The starting design is a nanobody set against PurS, a subunit of phosphoribosylformylglycinamidine synthase from Prochlorococcus. Its CDR2 lies on the target's strands, while CDR3 reaches from those strands to a neighbouring helix. All structures and binding changes described here are computed predictions, not observations.

Target sequence: MDQFAVKVFVRLRPSVLDPAGEATKSASIKLGAEGIKSLRIGKMIEVKIEGDGENEVREKIDLLCDRLFANTVIEDYEYSLEKL

Starting nanobody, numbered sequentially: QVQLVESGGGSVQAGGSLRLSCAASGKIFELRLMGWFRQAPGKEREGVAALNLAFDTRYYADSVKGRFTVSLDNAKNTVYLQMNSLKPEDTALYYCAAAEKSGGYQLNPKRYDYWGQGTQVTVSA

Structure prediction before any mutation:
């Protein structure tokens, strides 16, 4: 069994409202950060996972991303995979 | 629906370069992935390079890293594959593909919804 490090990046699609991003933008302006034209918040998920080769791990990660880590109706995601 | 038309294939000597083009038309604003795949006779279709439009990131098969570059011209709705330092093993029918959802393994052909007809690349020794 090989070990893999996976980094998953998830963020709302541009057309989807991001209330946390808007609240953070407002707070940033109050702290003196004029000039912020947009602010959006995403998440990064780090996973260590064992598997029998990259293809098996990619299938598991695809499943987790599609069903759990992201809501693919309103979010985009990508990930990188590195064998340890 | 999305239509993809590849062009730019041909024959070249080993060490040479070719630039493939993939013109996209139709309902293209929903696209999140565009990729290049290839299939040599008797082999399975394999991923070569991909552009994640949602993250503006590029992915390459290990066999082509450093030699191939994928890029996008938004004004022309055209994705390019610049192929440098070509080798005989790069000989294949090259396909452009696109998907409306980002994510998944970028070089997995099962993640792609739309496919072009293919353009032949032949690299002679």

In CDR2, Phe55 rests against the target's Phe9, Arg11, Asp76, Tyr77 and Glu78. The backbone of Ala54 hydrogen-bonds to target Arg11, while Thr57 and Tyr59 bond to target Glu78. Arg32 in CDR1 forms a salt bridge with target Asp76, close to the like-charged target Arg13. In CDR3, Ser102 and Gly104 engage target Tyr77, and Tyr105 and Arg111 meet the helix. This is the first working design.

We begin with p.Gly103Ala and p.Gly104Leu in CDR3. Gly103 only grazes target Tyr77, to which the Gly104 backbone hydrogen-bonds. Of the two designs, the working design is predicted to bind far better. The candidate has no reliable pose and is dropped. Added side chains may crowd this turn, though either edit could be responsible.

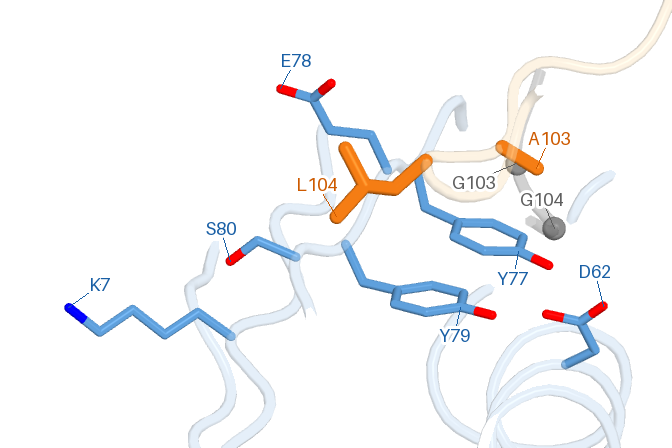
Edits p.Gly103Ala and p.Gly104Leu, laid onto the earlier pose near target Asp62, Tyr77 and Tyr79, with old side chains gray, new ones orange and target residues blue. In every panel, a dashed line is a polar contact in that particular model; only those that persist from model to model count as bonds in the text.

The next candidate carries p.Gly103Ile alone, at the glycine that brushes target Tyr77. After this edit, the binder is predicted to bind tighter. Ile103 nestles against target Thr72 and Tyr77, and binder Lys101 gains a hydrogen bond to the Thr72 backbone. The branched hydrocarbon probably covers surface that glycine leaves bare, outweighing hydrogen bonds lost by Ser102 and Arg111. This becomes the working design.

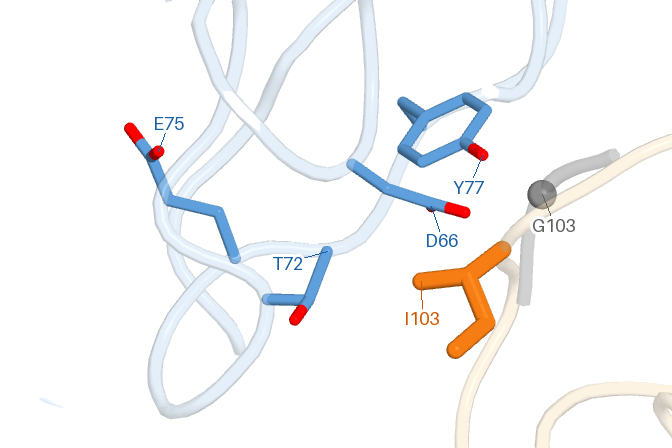
Edit p.Gly103Ile beside target Thr72 and Tyr77.

Now p.Arg58Glu joins p.Tyr105Asn. The binder's Arg58, in CDR2, has no lasting target contact, while Tyr105 leans on the target's Arg58 and bonds through its backbone to target Asp62. The computed result is that the pair leaves the binder holding far less tightly. No dependable pose emerges. Reversing a charge near an acidic surface and removing a ring are both possible causes, and neither edit is kept.

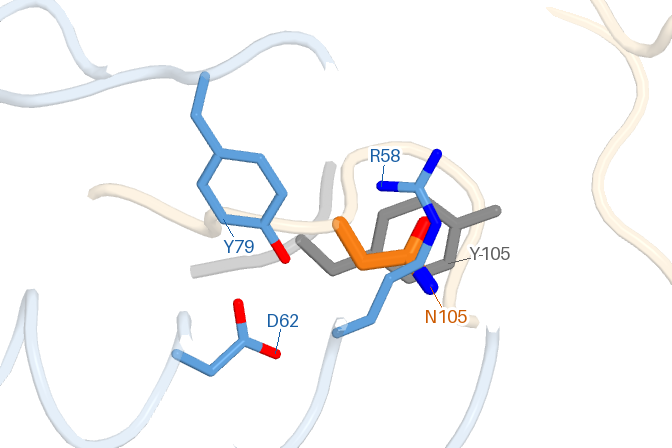
Edit p.Tyr105Asn near target Arg58, Asp62 and Tyr79.

With p.Arg111Lys, the residue at stake forms salt bridges with the helix at target Asp62 and Asp66. The predicted verdict is destabilizing for binding. Lys111 keeps the charge but finds no regular partner. In this version of the loop, arginine's longer, forked end seems better at spanning the acids, so it stays for now.

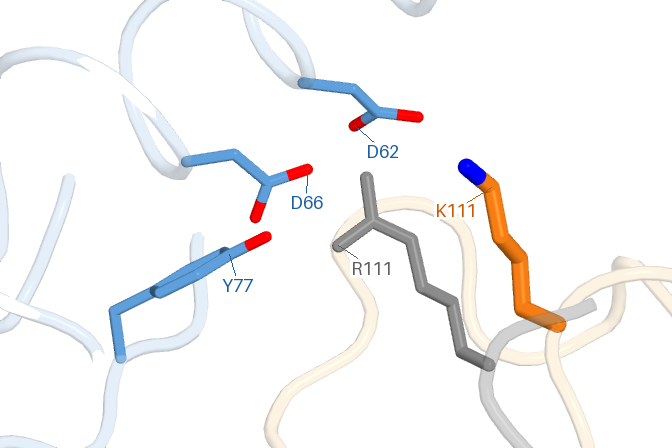
Edit p.Arg111Lys near target Asp62, Asp66 and Tyr77.

Next, p.Ile103Lys replaces the side chain lying against target Thr72 and Tyr77. Following this edit, the modelled complex is less stable. Lysine touches the same residues, so the contacts do not explain the loss, although confining a flexible, charged chain may cost more. Isoleucine is retained.

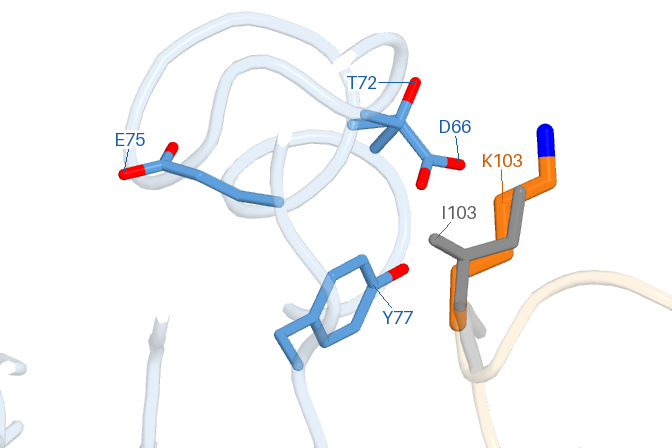
Edit p.Ile103Lys among target Asp66, Thr72, Glu75 and Tyr77.

Another candidate combines p.Lys101Asn and p.Ile103Ser. Lys101 bonds to the backbone of target Thr72, and Ile103 covers Thr72 and Tyr77. Between candidate and working design, the prediction strongly favors the working design. The candidate cannot be placed with confidence. Shortening both side chains plausibly loosens the hold around Thr72, but their shares cannot be separated.

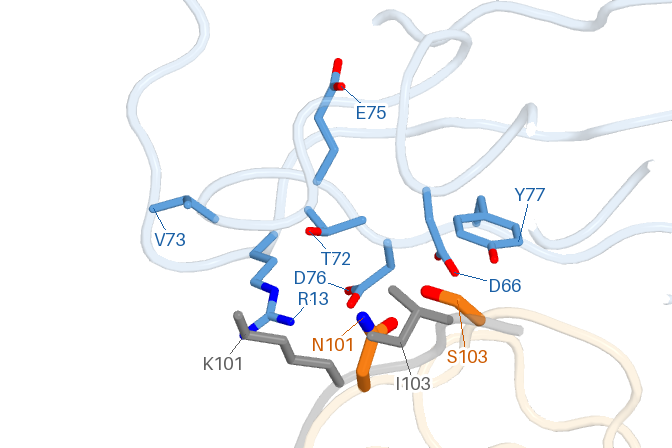
Edits p.Lys101Asn and p.Ile103Ser near target Thr72, Glu75 and Tyr77.

The single edit p.Gly104Arg falls where the binder's backbone bonds to target Tyr77. Afterwards, the binder is expected to bind much more loosely. It has no settled pose, even though nearby target Asp62 might seem to invite a positive charge. The position probably lacks room for a large side chain, or needs a backbone shape that favors glycine. Gly104 stays.

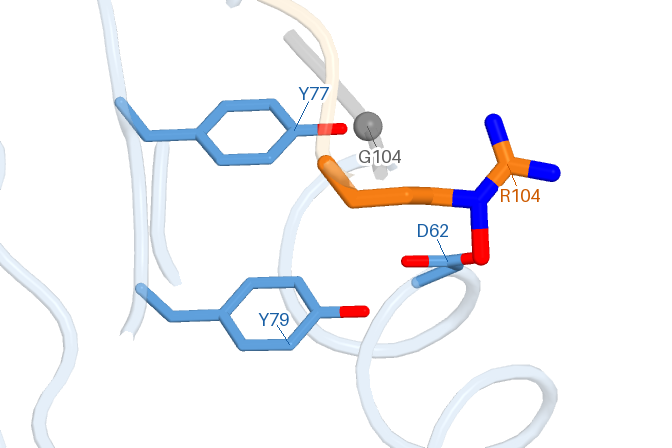
Edit p.Gly104Arg near target Asp62, Tyr77 and Tyr79.

Here p.Tyr105Asn returns, alongside p.Glu30Asp. Glu30 in CDR1 makes no consistent target contact, and Tyr105 touches target Arg58 and Asp62. These edits probably leave the binder less tightly bound, according to the prediction. Asn105 preserves tyrosine's contacts and Asp30 adds none, but binder Lys101 and Ser102 lose bonds to target Thr72 and Asp76. A shift in CDR3 may be the cause, and the pair is set aside.

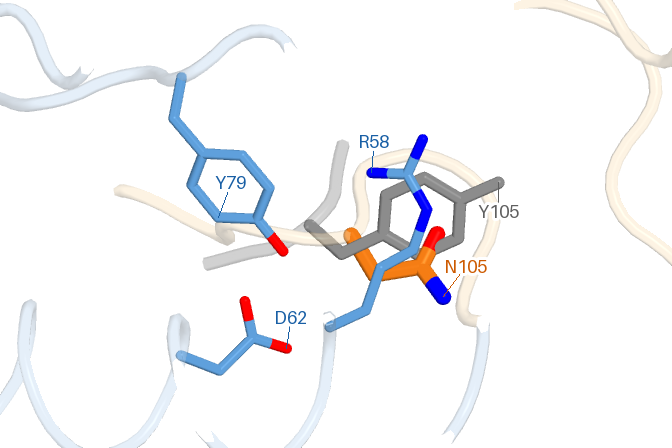
Edit p.Tyr105Asn beside target Arg58 and Asp62.

Consider p.Ser102Leu. This CDR3 serine sits against target Asp76 and Tyr77, hydrogen-bonding through both its backbone and its hydroxyl. The computed verdict is strongly destabilizing. No credible pose is found. Leucine lacks the hydroxyl and is probably too bulky for so close an approach to the strand, so serine remains.

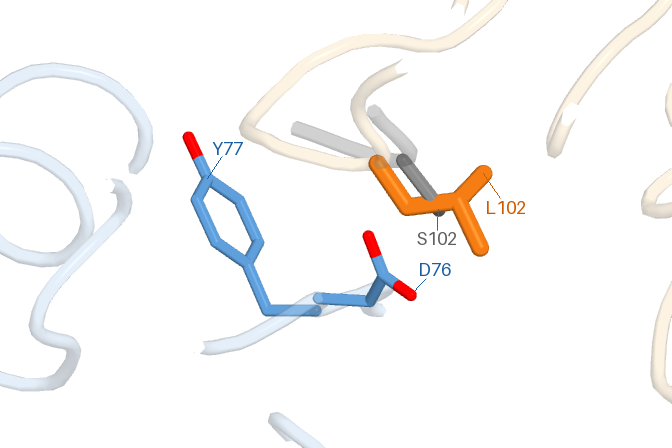
Edit p.Ser102Leu, laid onto the earlier pose beside target Asp76 and Tyr77.

The following candidate makes three CDR3 edits: p.Tyr105Asn, p.Gln106Trp and p.Arg111Lys. Tyr105 contacts target Arg58 and Asp62, Gln106 bonds to target Glu78, and Arg111 pairs with target Asp62 and Asp66. With these edits, the complex is predicted to be more stable. Asn105 keeps the old contacts and adds hydrogen bonds to target Asn55 and Glu59. Lys111 now pairs with target Glu59 and Asp62, while Trp106 merely skims target Arg58. Binder Lys101 lets go of target Thr72.

The loop appears to have reseated along the helix, where an amide and a positive charge suit the polar, acidic surface. Tryptophan is the only edit not seen before, but it is never tried alone, so the credit belongs to the combination. All three enter the working design, a reminder that an edit's value can depend on its neighbours.

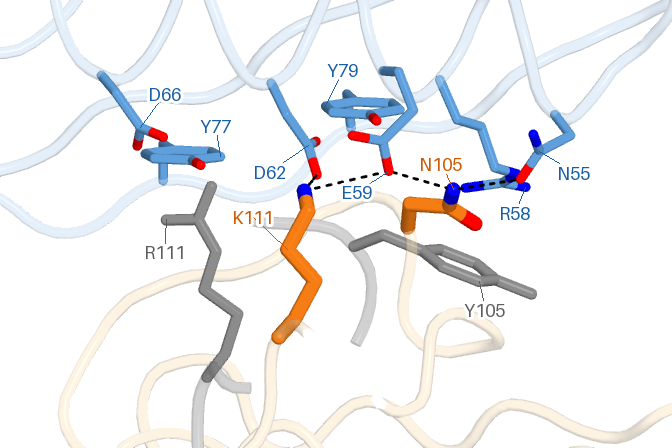
Edits p.Tyr105Asn and p.Arg111Lys near target Asn55, Arg58, Glu59, Asp62 and Asp66.

We turn to p.Leu33Ile in CDR1 and p.Thr57Ser in CDR2. Leu33 has no persistent target contact, and Thr57 hydrogen-bonds to target Glu78. Of the two designs, the better predicted binder is the candidate. Ser57 keeps the bond and Ile33 stays off the interface, so the contacts leave the gain unexplained. Both edits are carried forward.

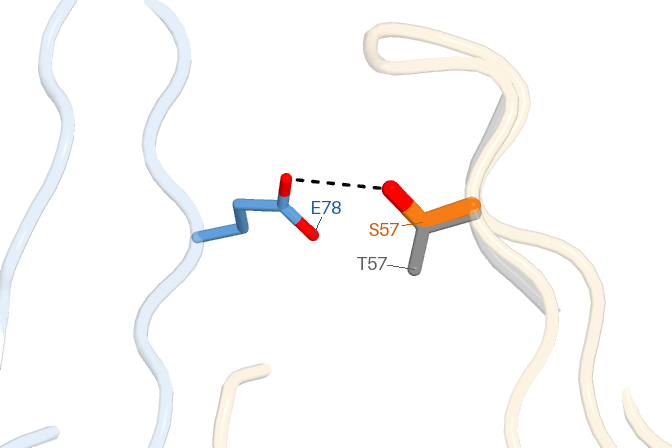
Edit p.Thr57Ser beside target Glu78.

Then come p.Phe55Met and p.Ser102Thr. Phe55 covers the strand patch that includes target Phe9 and Arg11, and Ser102 is hydrogen-bonded to target Tyr77. After these edits, predicted binding is far looser. Met55 misses Phe9, and Thr102 trades the Tyr77 bonds for one to target Asp76. The backbones of binder Ala54 and Gly104 also release target Arg11 and Arg58. Losing the flat ring, adding a methyl group in a tight spot, or both may unseat the loops. Neither edit is adopted.

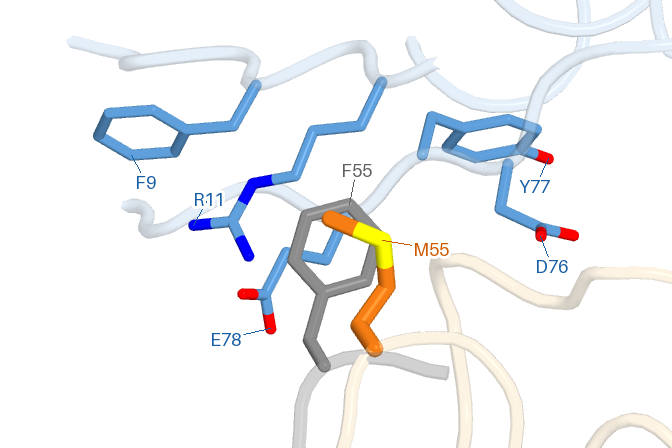
Edit p.Phe55Met against target Phe9, Arg11, Asp76, Tyr77 and Glu78.

A further candidate pairs p.Phe55Leu with p.Gly104Leu. Phe55 lies across the target's strands, and the Gly104 backbone now bonds to target Arg58 and Asp62. The pair is expected to leave the binder attached far less tightly. No convincing pose results. Crowding at position 104 would fit the earlier candidates, so the cost of leucine at 55 is unknown. The working design stands.

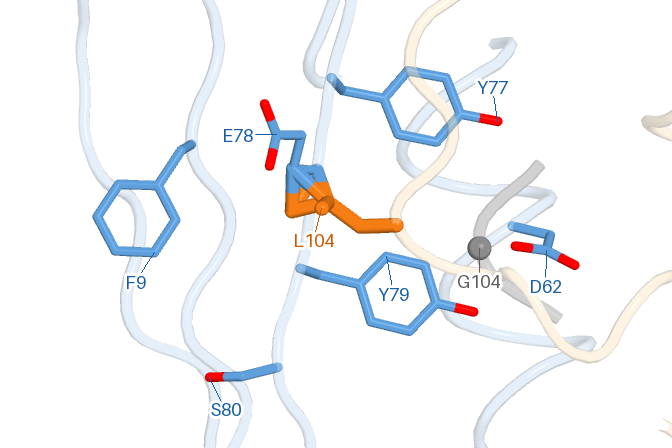
Edit p.Gly104Leu near target Asp62, Tyr77 and Tyr79.

Now take p.Asp56Gly, p.Gly104Leu and p.Asn105Pro. Asp56 in CDR2 has no regular target partner. Gly104 bonds to target Arg58 and Asp62, and Asn105 to target Asn55, Glu59 and Asp62. The modelled effect is severely destabilizing. The pose is uncertain, and the set is discarded. Besides leucine's bulk, proline lacks both asparagine's amide and a backbone NH to offer Asp62, though no single cause is isolated.

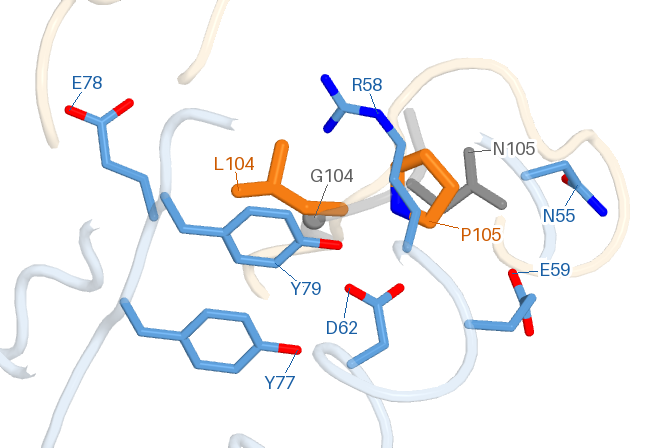
Edits p.Gly104Leu and p.Asn105Pro, laid onto the earlier pose near target Asn55, Arg58, Glu59 and Asp62.

With p.Ser57Asp and p.Asn105His, the edits fall on the hydroxyl bonded to target Glu78 and the amide bonded to target Asn55 and Glu59. Following them, the computed complex is much less stable. His105 maintains the helix bonds, whereas Asp57 puts a negative charge beside Glu78 in place of a hydrogen bond. Repulsion is the likelier explanation, although histidine is not tested separately. Both are left out.

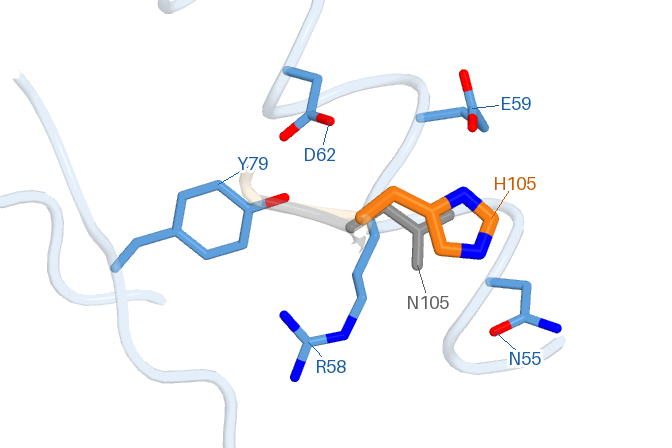
Edit p.Asn105His beside target Asn55, Arg58, Glu59 and Asp62.

The edit p.Phe55Glu alone replaces the ring lying on target Phe9, Arg11, Asp76, Tyr77 and Glu78. Of the two, the working design is by far the better predicted binder. The candidate finds no firm pose. Glutamate could in principle pair with Arg11, but it probably suffers from losing the aromatic surface and approaching Asp76 and Glu78. Phenylalanine is kept.

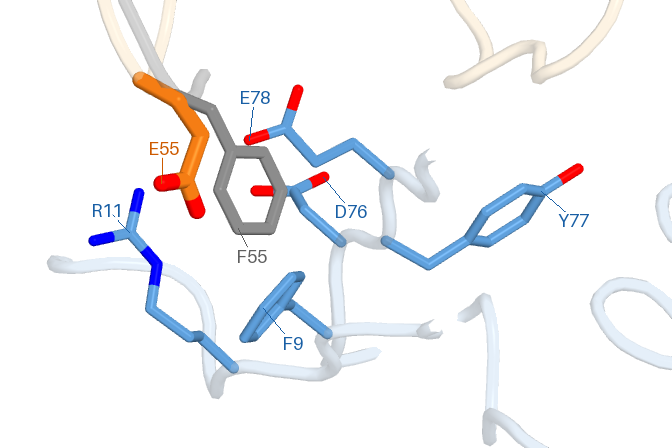
Edit p.Phe55Glu, laid onto the earlier pose near target Phe9, Arg11, Asp76 and Glu78.

Another pairing is p.Asn52Leu with p.Ile103Glu. Asn52 in CDR2 lightly touches target Tyr77 and Glu78, and Ile103 now just brushes target Asp62 and Tyr77. After these edits, the binder is predicted to bind much more loosely. It has no trustworthy pose and is rejected. An acid near target Asp62 may be repelled, and leucine may disturb CDR2, but the two effects cannot be told apart.

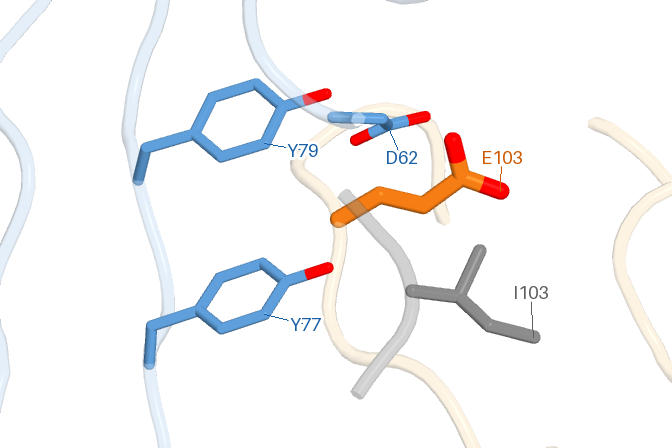
Edit p.Ile103Glu near target Asp62, Tyr77 and Tyr79.

The best design overall carries p.Leu33Ile, p.Thr57Ser, p.Gly103Ile, p.Tyr105Asn, p.Gln106Trp and p.Arg111Lys. It has a confidently modelled interface and is predicted to bind far better than the start.

Final sequence: QVQLVESGGGSVQAGGSLRLSCAASGKIFELRIMGWFRQAPGKEREGVAALNLAFDSRYYADSVKGRFTVSLDNAKNTVYLQMNSLKPEDTALYYCAAAEKSIGNWLNPKKYDYWGQGTQVTVSA

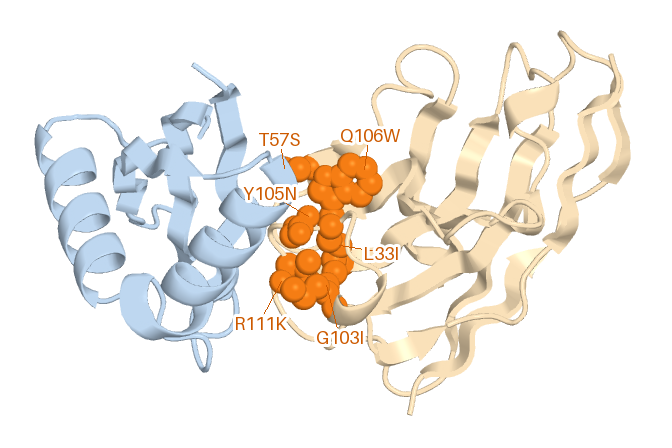
The final complex, with the target pale blue, the binder pale orange and side chains that differ from the start as orange spheres.

On this target's strands, the predictions favor an aromatic ring at binder position 55, covering the patch around target Phe9 and Arg11, and hydroxyls at binder positions 57 and 59 for target Glu78. They also favor small Ser102 against target Tyr77. Binder Arg32 and Ala54 support this side of the interface, though neither is varied.

Toward the helix, they favor glycine at 104 and hydrophobic isoleucine at 103, preferred there to glycine or lysine. Asn105 and Lys111 suit the polar stretch of target Asn55, Glu59 and Asp62, but gain only in combination with Trp106, with binder Asn108 also bonding to Glu59. The predictions argue against bulk at binder positions 102 and 104 and against an acid at 55. With less certainty, since those edits come in pairs, they also disfavor acids at 57 and 103, which face the target's own negative charges.